# Fitting a helical minibinder to a Pseudomonas DUF3509 protein

The chemical problem at this site is how to cover a patch of leucine and methionine side chains while accommodating the arginine, glutamine and glutamate among them. Nonpolar surface generally gains from being buried, whereas polar groups that lose their water need new partners. The target is a DUF3509 domain-containing protein from Pseudomonas, possibly just one domain of it, and the binder has 84 residues. All structures and binding outcomes here are computed, and none comes from an experiment.

Target sequence: MNLLLKSLTRTFQGIYNVNTERQPDRLTIVCEDLDGNVIAVRVFSDGQLRNRLLVMQVMLDLERSLLRARESLCSQSKPAPDNPCA

Starting binder: SPSSEERDRELYEEILEYLYIAVKDPEKREEALETILKLVRRIKSPDLRREVVEILREAARRFDDPDLARAINEVIEEVEEESQ

In silico complex, binder last:
């Protein structure tokens, strides 16, 4: 889990904040933009956390969702003509 | 021994980390899978080695990526050949 979270956080550094909330029976991952708007949420039960490939699959899907959200943000006509999303 | 079992579990966790890299990043895939092969060779527990093979087989099916599946199956073949 730590490597997956670090990879996600690094990929979206400066764009999205990736936070985790540990509860006795679940782990919640909350991805927010810099204004605090929630972009994505994923929840894992303890049983799901034991399924290592399921966790990888969900984390890949989360990353793809965040990439789509980032691409939509870049389409909002950024003020700089430079390379805003590459 | 307890230290041997602990070492094998650490190798297993490291294998899963490199598996994620192989799944996520096509450019690093070959290197990550080569690293997995080196780590499996260090696992002493036959049961844990079989578990690694099973998780690799499941990964080849789960992610619906033919290039990944082919590369994973090559690692599995090497591991199974060395176990003879």
């Amino acid at each position: 889990m730590n490597l997956l979270l670090k990879s996600l956080t690094r990929t979206f550094q400066g764009i999205y904040n990736v936070n985790t909330e540990r509860q006795p029976d679940r782990l919640t991952i909350v991805c927010e933009d810099l204004d605090g708007n929630v972009i994505a949420v994923r929840v894992f039960s303890d049983g799901q956390l034991r399924n290592r490939l399921l966790v990888m699959q969900v984390m890949l899907d989360l990353e793809r969702s965040l990439l789509r959200a980032r691409e939509s943000l870049c389409s909002q006509s950024k003020p700089a003509p430079d390379n805003p999303c590459a | 021994s307890p230290s041997s079992e602990e070492r094998d579990r650490e190798l297993y966790e490291e294998i899963l980390e490199y598996l994620y890299i192989a799944v996520k990043d096509p450019e690093k895939r070959e290197e990550a899978l080569e690293t997995i092969l080196k780590l499996v060779r260090r696992i002493k527990s036959p049961d844990l080695r079989r578990e690694v093979v099973e998780i690799l087989r499941e990964a080849a099916r789960r992610f619906d990526d033919p290039d990944l599946a082919r590369a994973i199956n090559e690692v599995i073949e090497e591991v199974e050949e060395e176990s003879q």

The starting binder meets a helical face of the target with its first and third helices. On helix 1, E13 forms a salt bridge with target R52, L16 rests on R52 and M56, and E17 lies against L3. Further along, Y20 covers target L4, M56 and L60, while K24 touches L60 and pairs with E63. On helix 3, I55, E58, A59 and R62 surround target L53, R62 also hydrogen-bonds to Q57, and F63 sits against M56, Q57 and L60.

Each variant is built on and compared with the current lead, the best design up to that point. Changes always refer to binder residues.

## Variant 1: E17L/K24N

E17L/K24N is predicted to diminish binding, so the starting design remains the current lead. L17 reaches target L4 as well as L3. N24 stays against L60, but its link to target E63 is now a neutral hydrogen bond instead of a salt bridge. Losing the charge pair may outweigh the added nonpolar contact, though the two changes cannot be separated here.

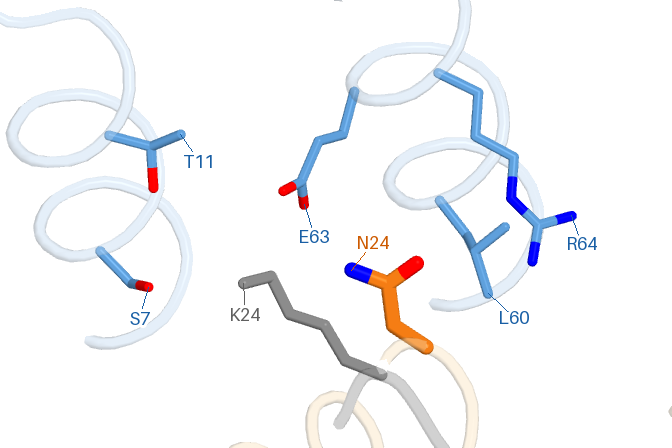
K24N near target S7, L60, E63 and R64, with the old side chain in gray, the new one in orange and target residues in blue. Throughout, dashed lines are the polar contacts of just the one model drawn; a bond that most other predictions lack is treated as absent in the text.

## Variant 2: R62Y

R62Y leaves predicted binding about the same and is not kept. The tyrosine retains contact with target L53 and Q57 and adds L54, but gives up the arginine's hydrogen bond to Q57. Extra packing and a lost polar interaction may roughly cancel.

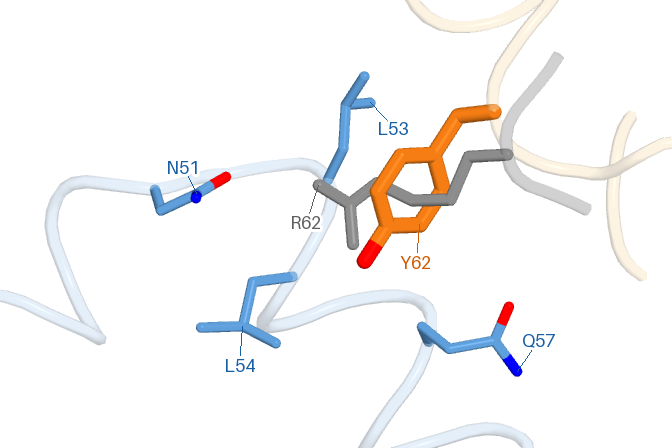
R62Y beside target N51, L53, L54 and Q57.

## Variant 3: E17F

E17F is predicted to boost binding and becomes the current lead. The glutamate held a charge against target L3, a side chain with nothing to offer it. Phenylalanine covers L3 with a nonpolar ring and extends to S7, plausibly a better chemical match. Elsewhere, binder L19 now meets target M56, I55 meets R52, and Y20 hydrogen-bonds to E63, although R62 packs less against Q57.

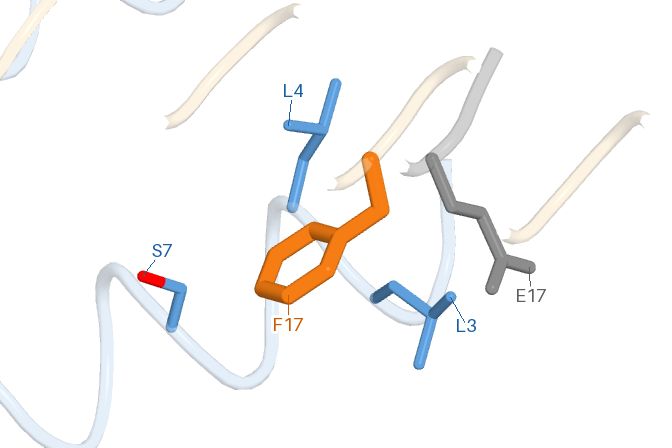
E17F with target L3, L4 and S7.

## Variant 4: L16M/R62M

The L16M/R62M pair is computed to be unfavorable and is dropped. M16 lies against target R52 as the leucine did. M62 touches L53 and Q57 but loses the hydrogen bond to Q57, and binder I55 slips away from R52. Methionine's flexibility could carry a cost at either position, but neither change is tested alone.

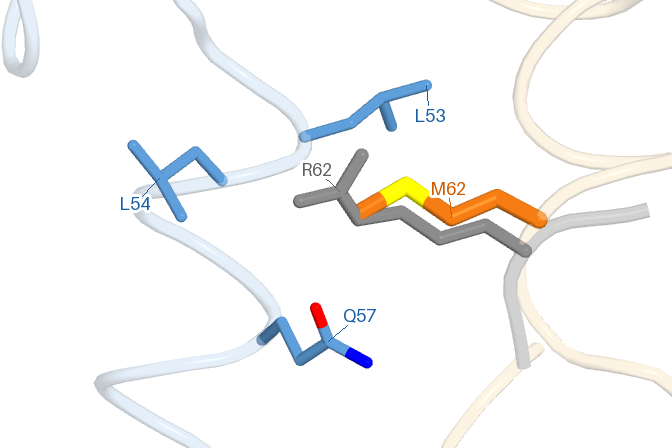
R62M next to target L53, L54 and Q57.

## Variant 5: I55N

I55N gives a poorer predicted binder. Isoleucine lies against both target R52 and L53, whereas asparagine keeps only L53. A polar amide is probably a weak substitute for branched hydrocarbon beside a leucine and the carbon stem of an arginine.

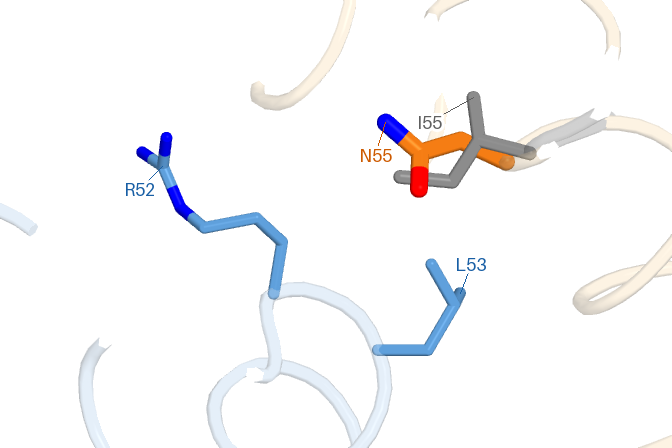
I55N alongside target R52 and L53.

## Variant 6: L16R

L16R is predicted to diminish binding sharply. Leucine packs against target R52, but with arginine here the binder has no reliable modelled placement, so there are no new contacts to interpret. A likely cause is that the change brings a positive charge up to R52 while removing nonpolar packing.

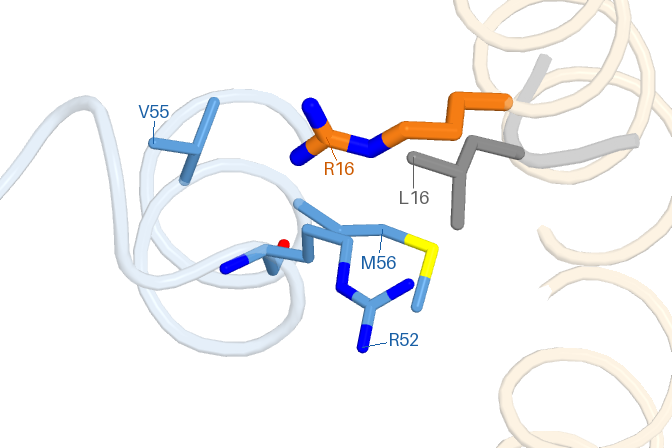
L16R and target R52, V55 and M56.

## Variant 7: F17Y

F17Y is computed to be unfavorable, and phenylalanine stays. The tyrosine ring still covers target L3 but loses S7, even as binder F63 regains contact with L60. The only chemical difference is a hydroxyl, which may shift the ring or be awkward to accommodate here.

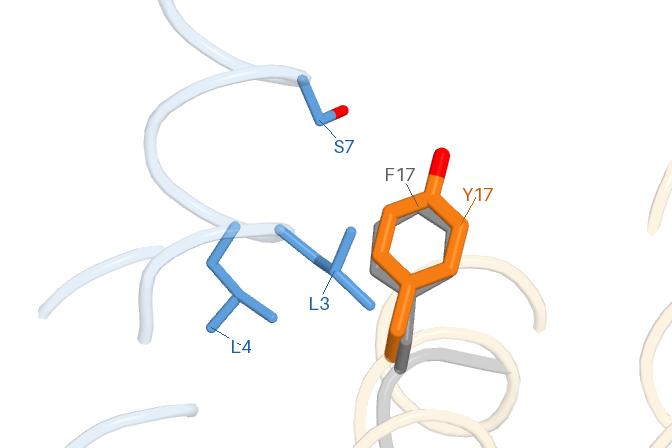
F17Y near target L3, L4 and S7.

## Variant 8: E13P/F17Y

E13P/F17Y is a much poorer predicted binder. Y17 again touches target L3 without S7. P13 only grazes L3, and the glutamate's salt bridge to R52 is gone. Binder Y12 moves against R52 while I55 leaves it.

Since F17Y alone costs less, the proline appears to add to the damage. It removes a charge pair and, lacking a backbone NH, may also distort helix 1.

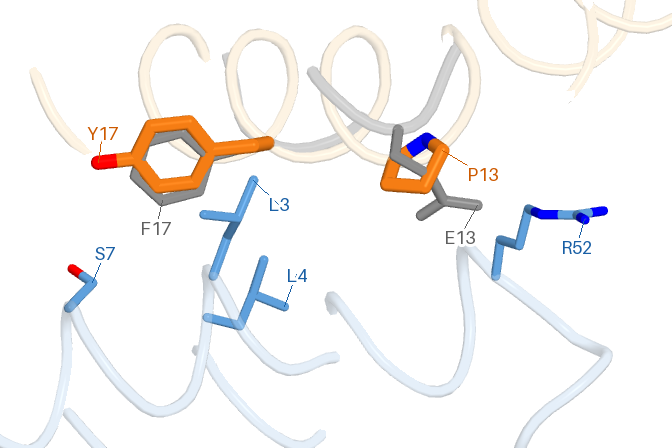
E13P and F17Y with target L3, L4, S7 and R52.

## Variant 9: F63Y

With F63Y, predicted binding falls steeply. Phenylalanine sits firmly against target M56 and Q57, while tyrosine hardly reaches either. The ring seems to occupy a close-fitting space with little allowance for a hydroxyl, which needs both room and a hydrogen-bond partner.

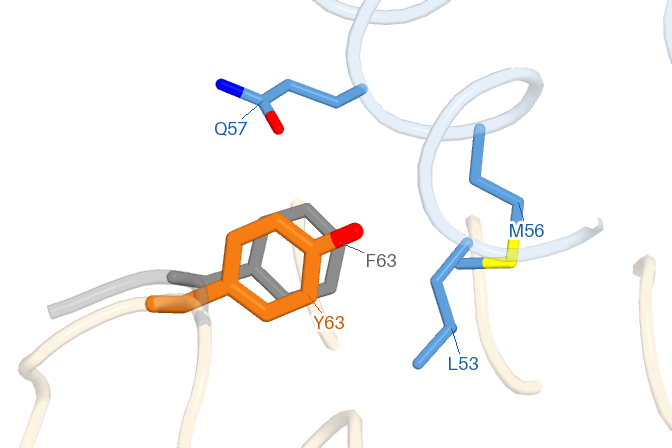
F63Y beside target L53, M56 and Q57.

## Variant 10: R62E

R62E is computed to be roughly neutral, so the current lead keeps its arginine. Glutamate no longer packs against target L53 but still hydrogen-bonds to Q57, whose amide can either donate or accept. Tolerance of a full charge reversal suggests that positive charge is not important at this position.

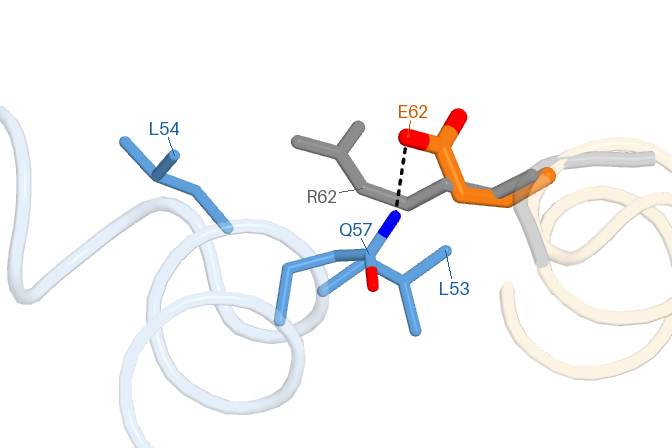
R62E near target L53, L54 and Q57.

## Variant 11: F17S

F17S is predicted to diminish binding. The small serine only brushes target L3, where the ring spanned L3 and S7. Binder L19 also loses target M56, and Y20 loses its contact with L60 and its hydrogen bond to E63. New contacts from K24 to S7 and from R62 to Q57 apparently do not compensate. The ring may help seat the rest of helix 1.

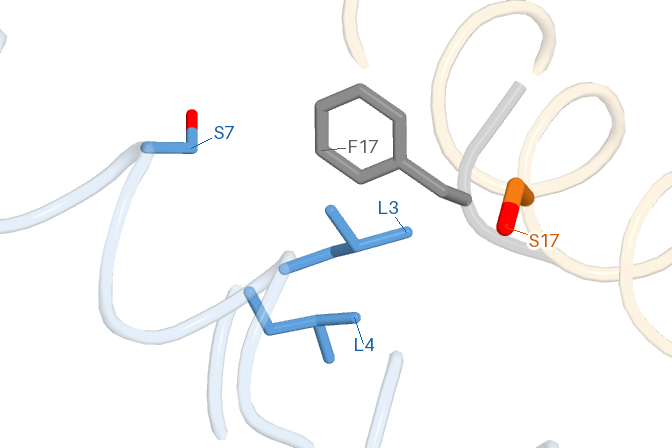
F17S with target L3, L4 and S7.

## Variant 12: E13Y/L19I

E13Y/L19I is computed to be strongly unfavorable. Y13 hydrogen-bonds to target R52 in place of the salt bridge, and I19 keeps the leucine's contact with M56. The lost charge pair is a plausible cause, echoing the proline variant. However, isoleucine branches close to the backbone and could disturb helix packing, so the blame remains unassigned.

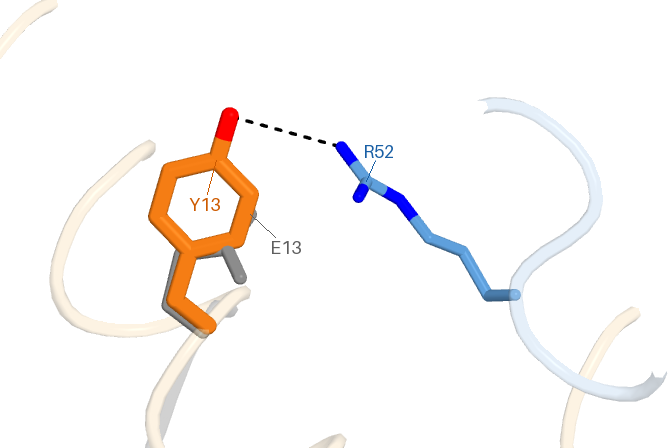
E13Y next to target R52.

## Variant 13: E27R/R62Y

E27R/R62Y is a better predicted binder and takes over as the current lead, with F17 retained. Y62 lays its ring against target L53 and Q57, replacing the arginine's hydrogen bond with packing. Position 27, on helix 2, has no persistent target contact as either glutamate or arginine.

R62Y alone was about neutral, but that was before E17F. The gain could come from tyrosine in this new setting, from an indirect effect of R27, or from both, and the contacts do not settle it.

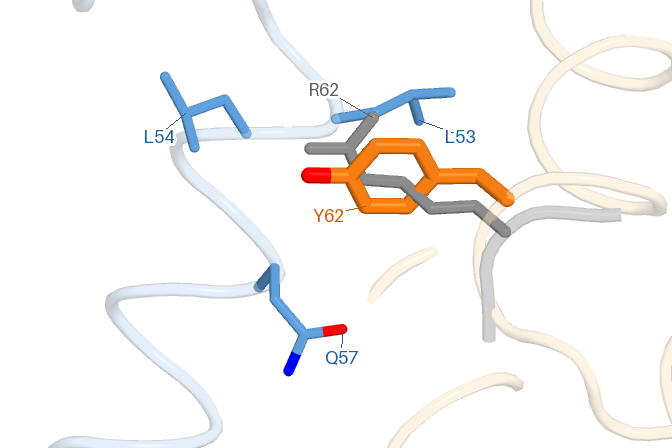
R62Y alongside target L53, L54 and Q57.

## Variant 14: S3T/Y12H

S3T/Y12H is predicted to diminish binding and is discarded. Binder position 3 lies in a loop and has no lasting target contact before or after, while H12, like Y12, just skims target R52. The visible loss is on helix 3, where I55 disengages from R52 and L53. That hints at an indirect shift, which cannot be pinned on either change.

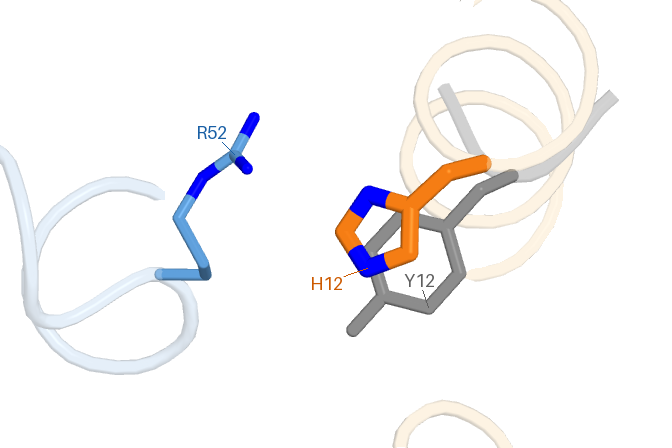
Y12H near target R52.

## Variant 15: V23A

V23A yields a poorer predicted binder. Valine and alanine both make only glancing contact with target L60, so the interface contacts do not explain the result. Valine's extra bulk may support the binder's own packing.

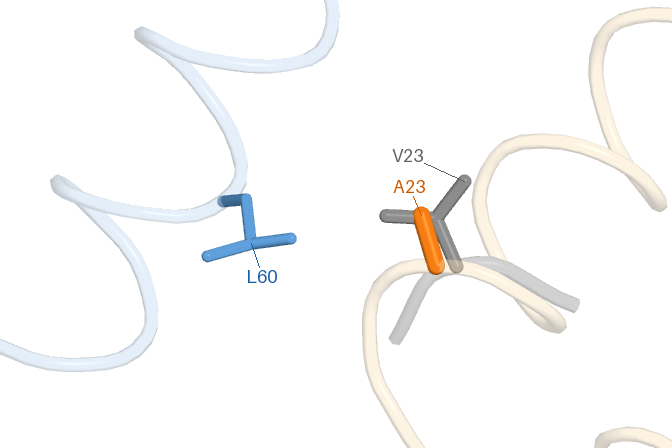
V23A beside target L60.

## Variant 16: F17L

F17L is computed to be unfavorable, leaving the current lead unchanged. Leucine keeps target L3 but does not reach S7. Being nonpolar is apparently not enough here. Of the residues tried at position 17, only phenylalanine packs against both L3 and S7, which suggests that shape matters too.

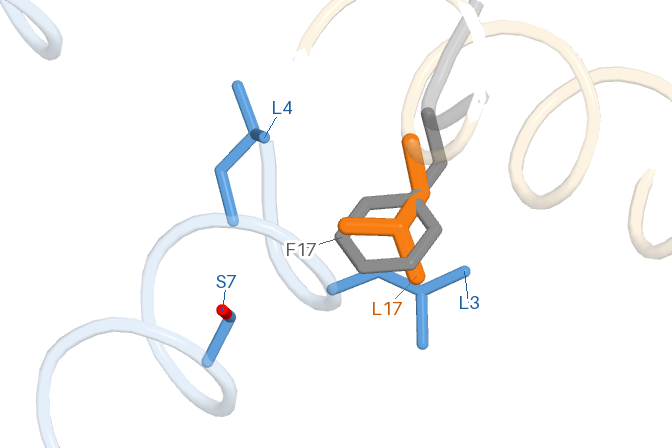
F17L with target L3, L4 and S7.

## The final design

The best design overall is variant 13, which carries E17F/E27R/R62Y. It is a far better predicted binder than the starting design, and its interface is modelled with confidence.

Final binder: SPSSEERDRELYEEILFYLYIAVKDPRKREEALETILKLVRRIKSPDLRREVVEILREAARYFDDPDLARAINEVIEEVEEESQ

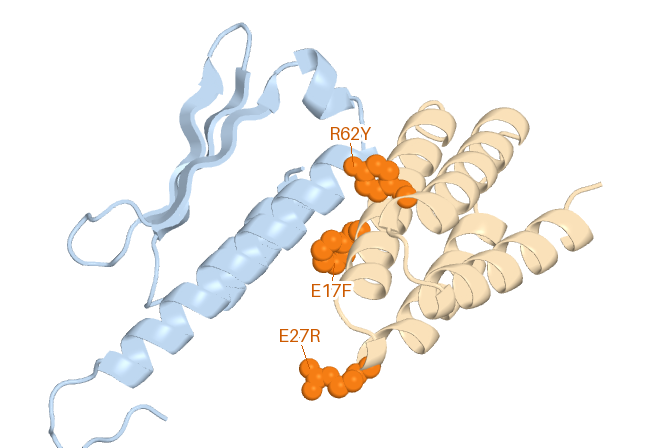
The final complex, with the target in pale blue, the binder in pale orange and the side chains changed by E17F/E27R/R62Y as orange spheres.

## What this target wants from a binder

The predictions favor a largely nonpolar center with matched charges at its ends. On helix 1, that means phenylalanine at binder position 17 over target L3 and S7, and leucine at 16 against R52 and M56. L19 adds contact with M56, while Y20 spans L4, M56, M59 and L60 and hydrogen-bonds to E63, though neither is changed alone. Binder E13 pairs with target R52, and K24 with E63. Both salt bridges look worth keeping, although the evidence comes only from double changes.

On helix 3, the predictions favor isoleucine at 55 against target R52 and L53, and phenylalanine at 63 against L53, M56 and Q57. E58 and A59 complete the cover over L53. Position 62 is more permissive: arginine, glutamate and tyrosine are all tolerated, with tyrosine accompanying R27 in the best design.

The changes most strongly disfavored on their own are arginine at 16, next to target R52, and tyrosine at 63. The predictions also argue against proline at 13, asparagine at 55, alanine at 23, and glutamate, serine, leucine or tyrosine at 17. At both phenylalanine positions, even an added hydroxyl is predicted to diminish binding.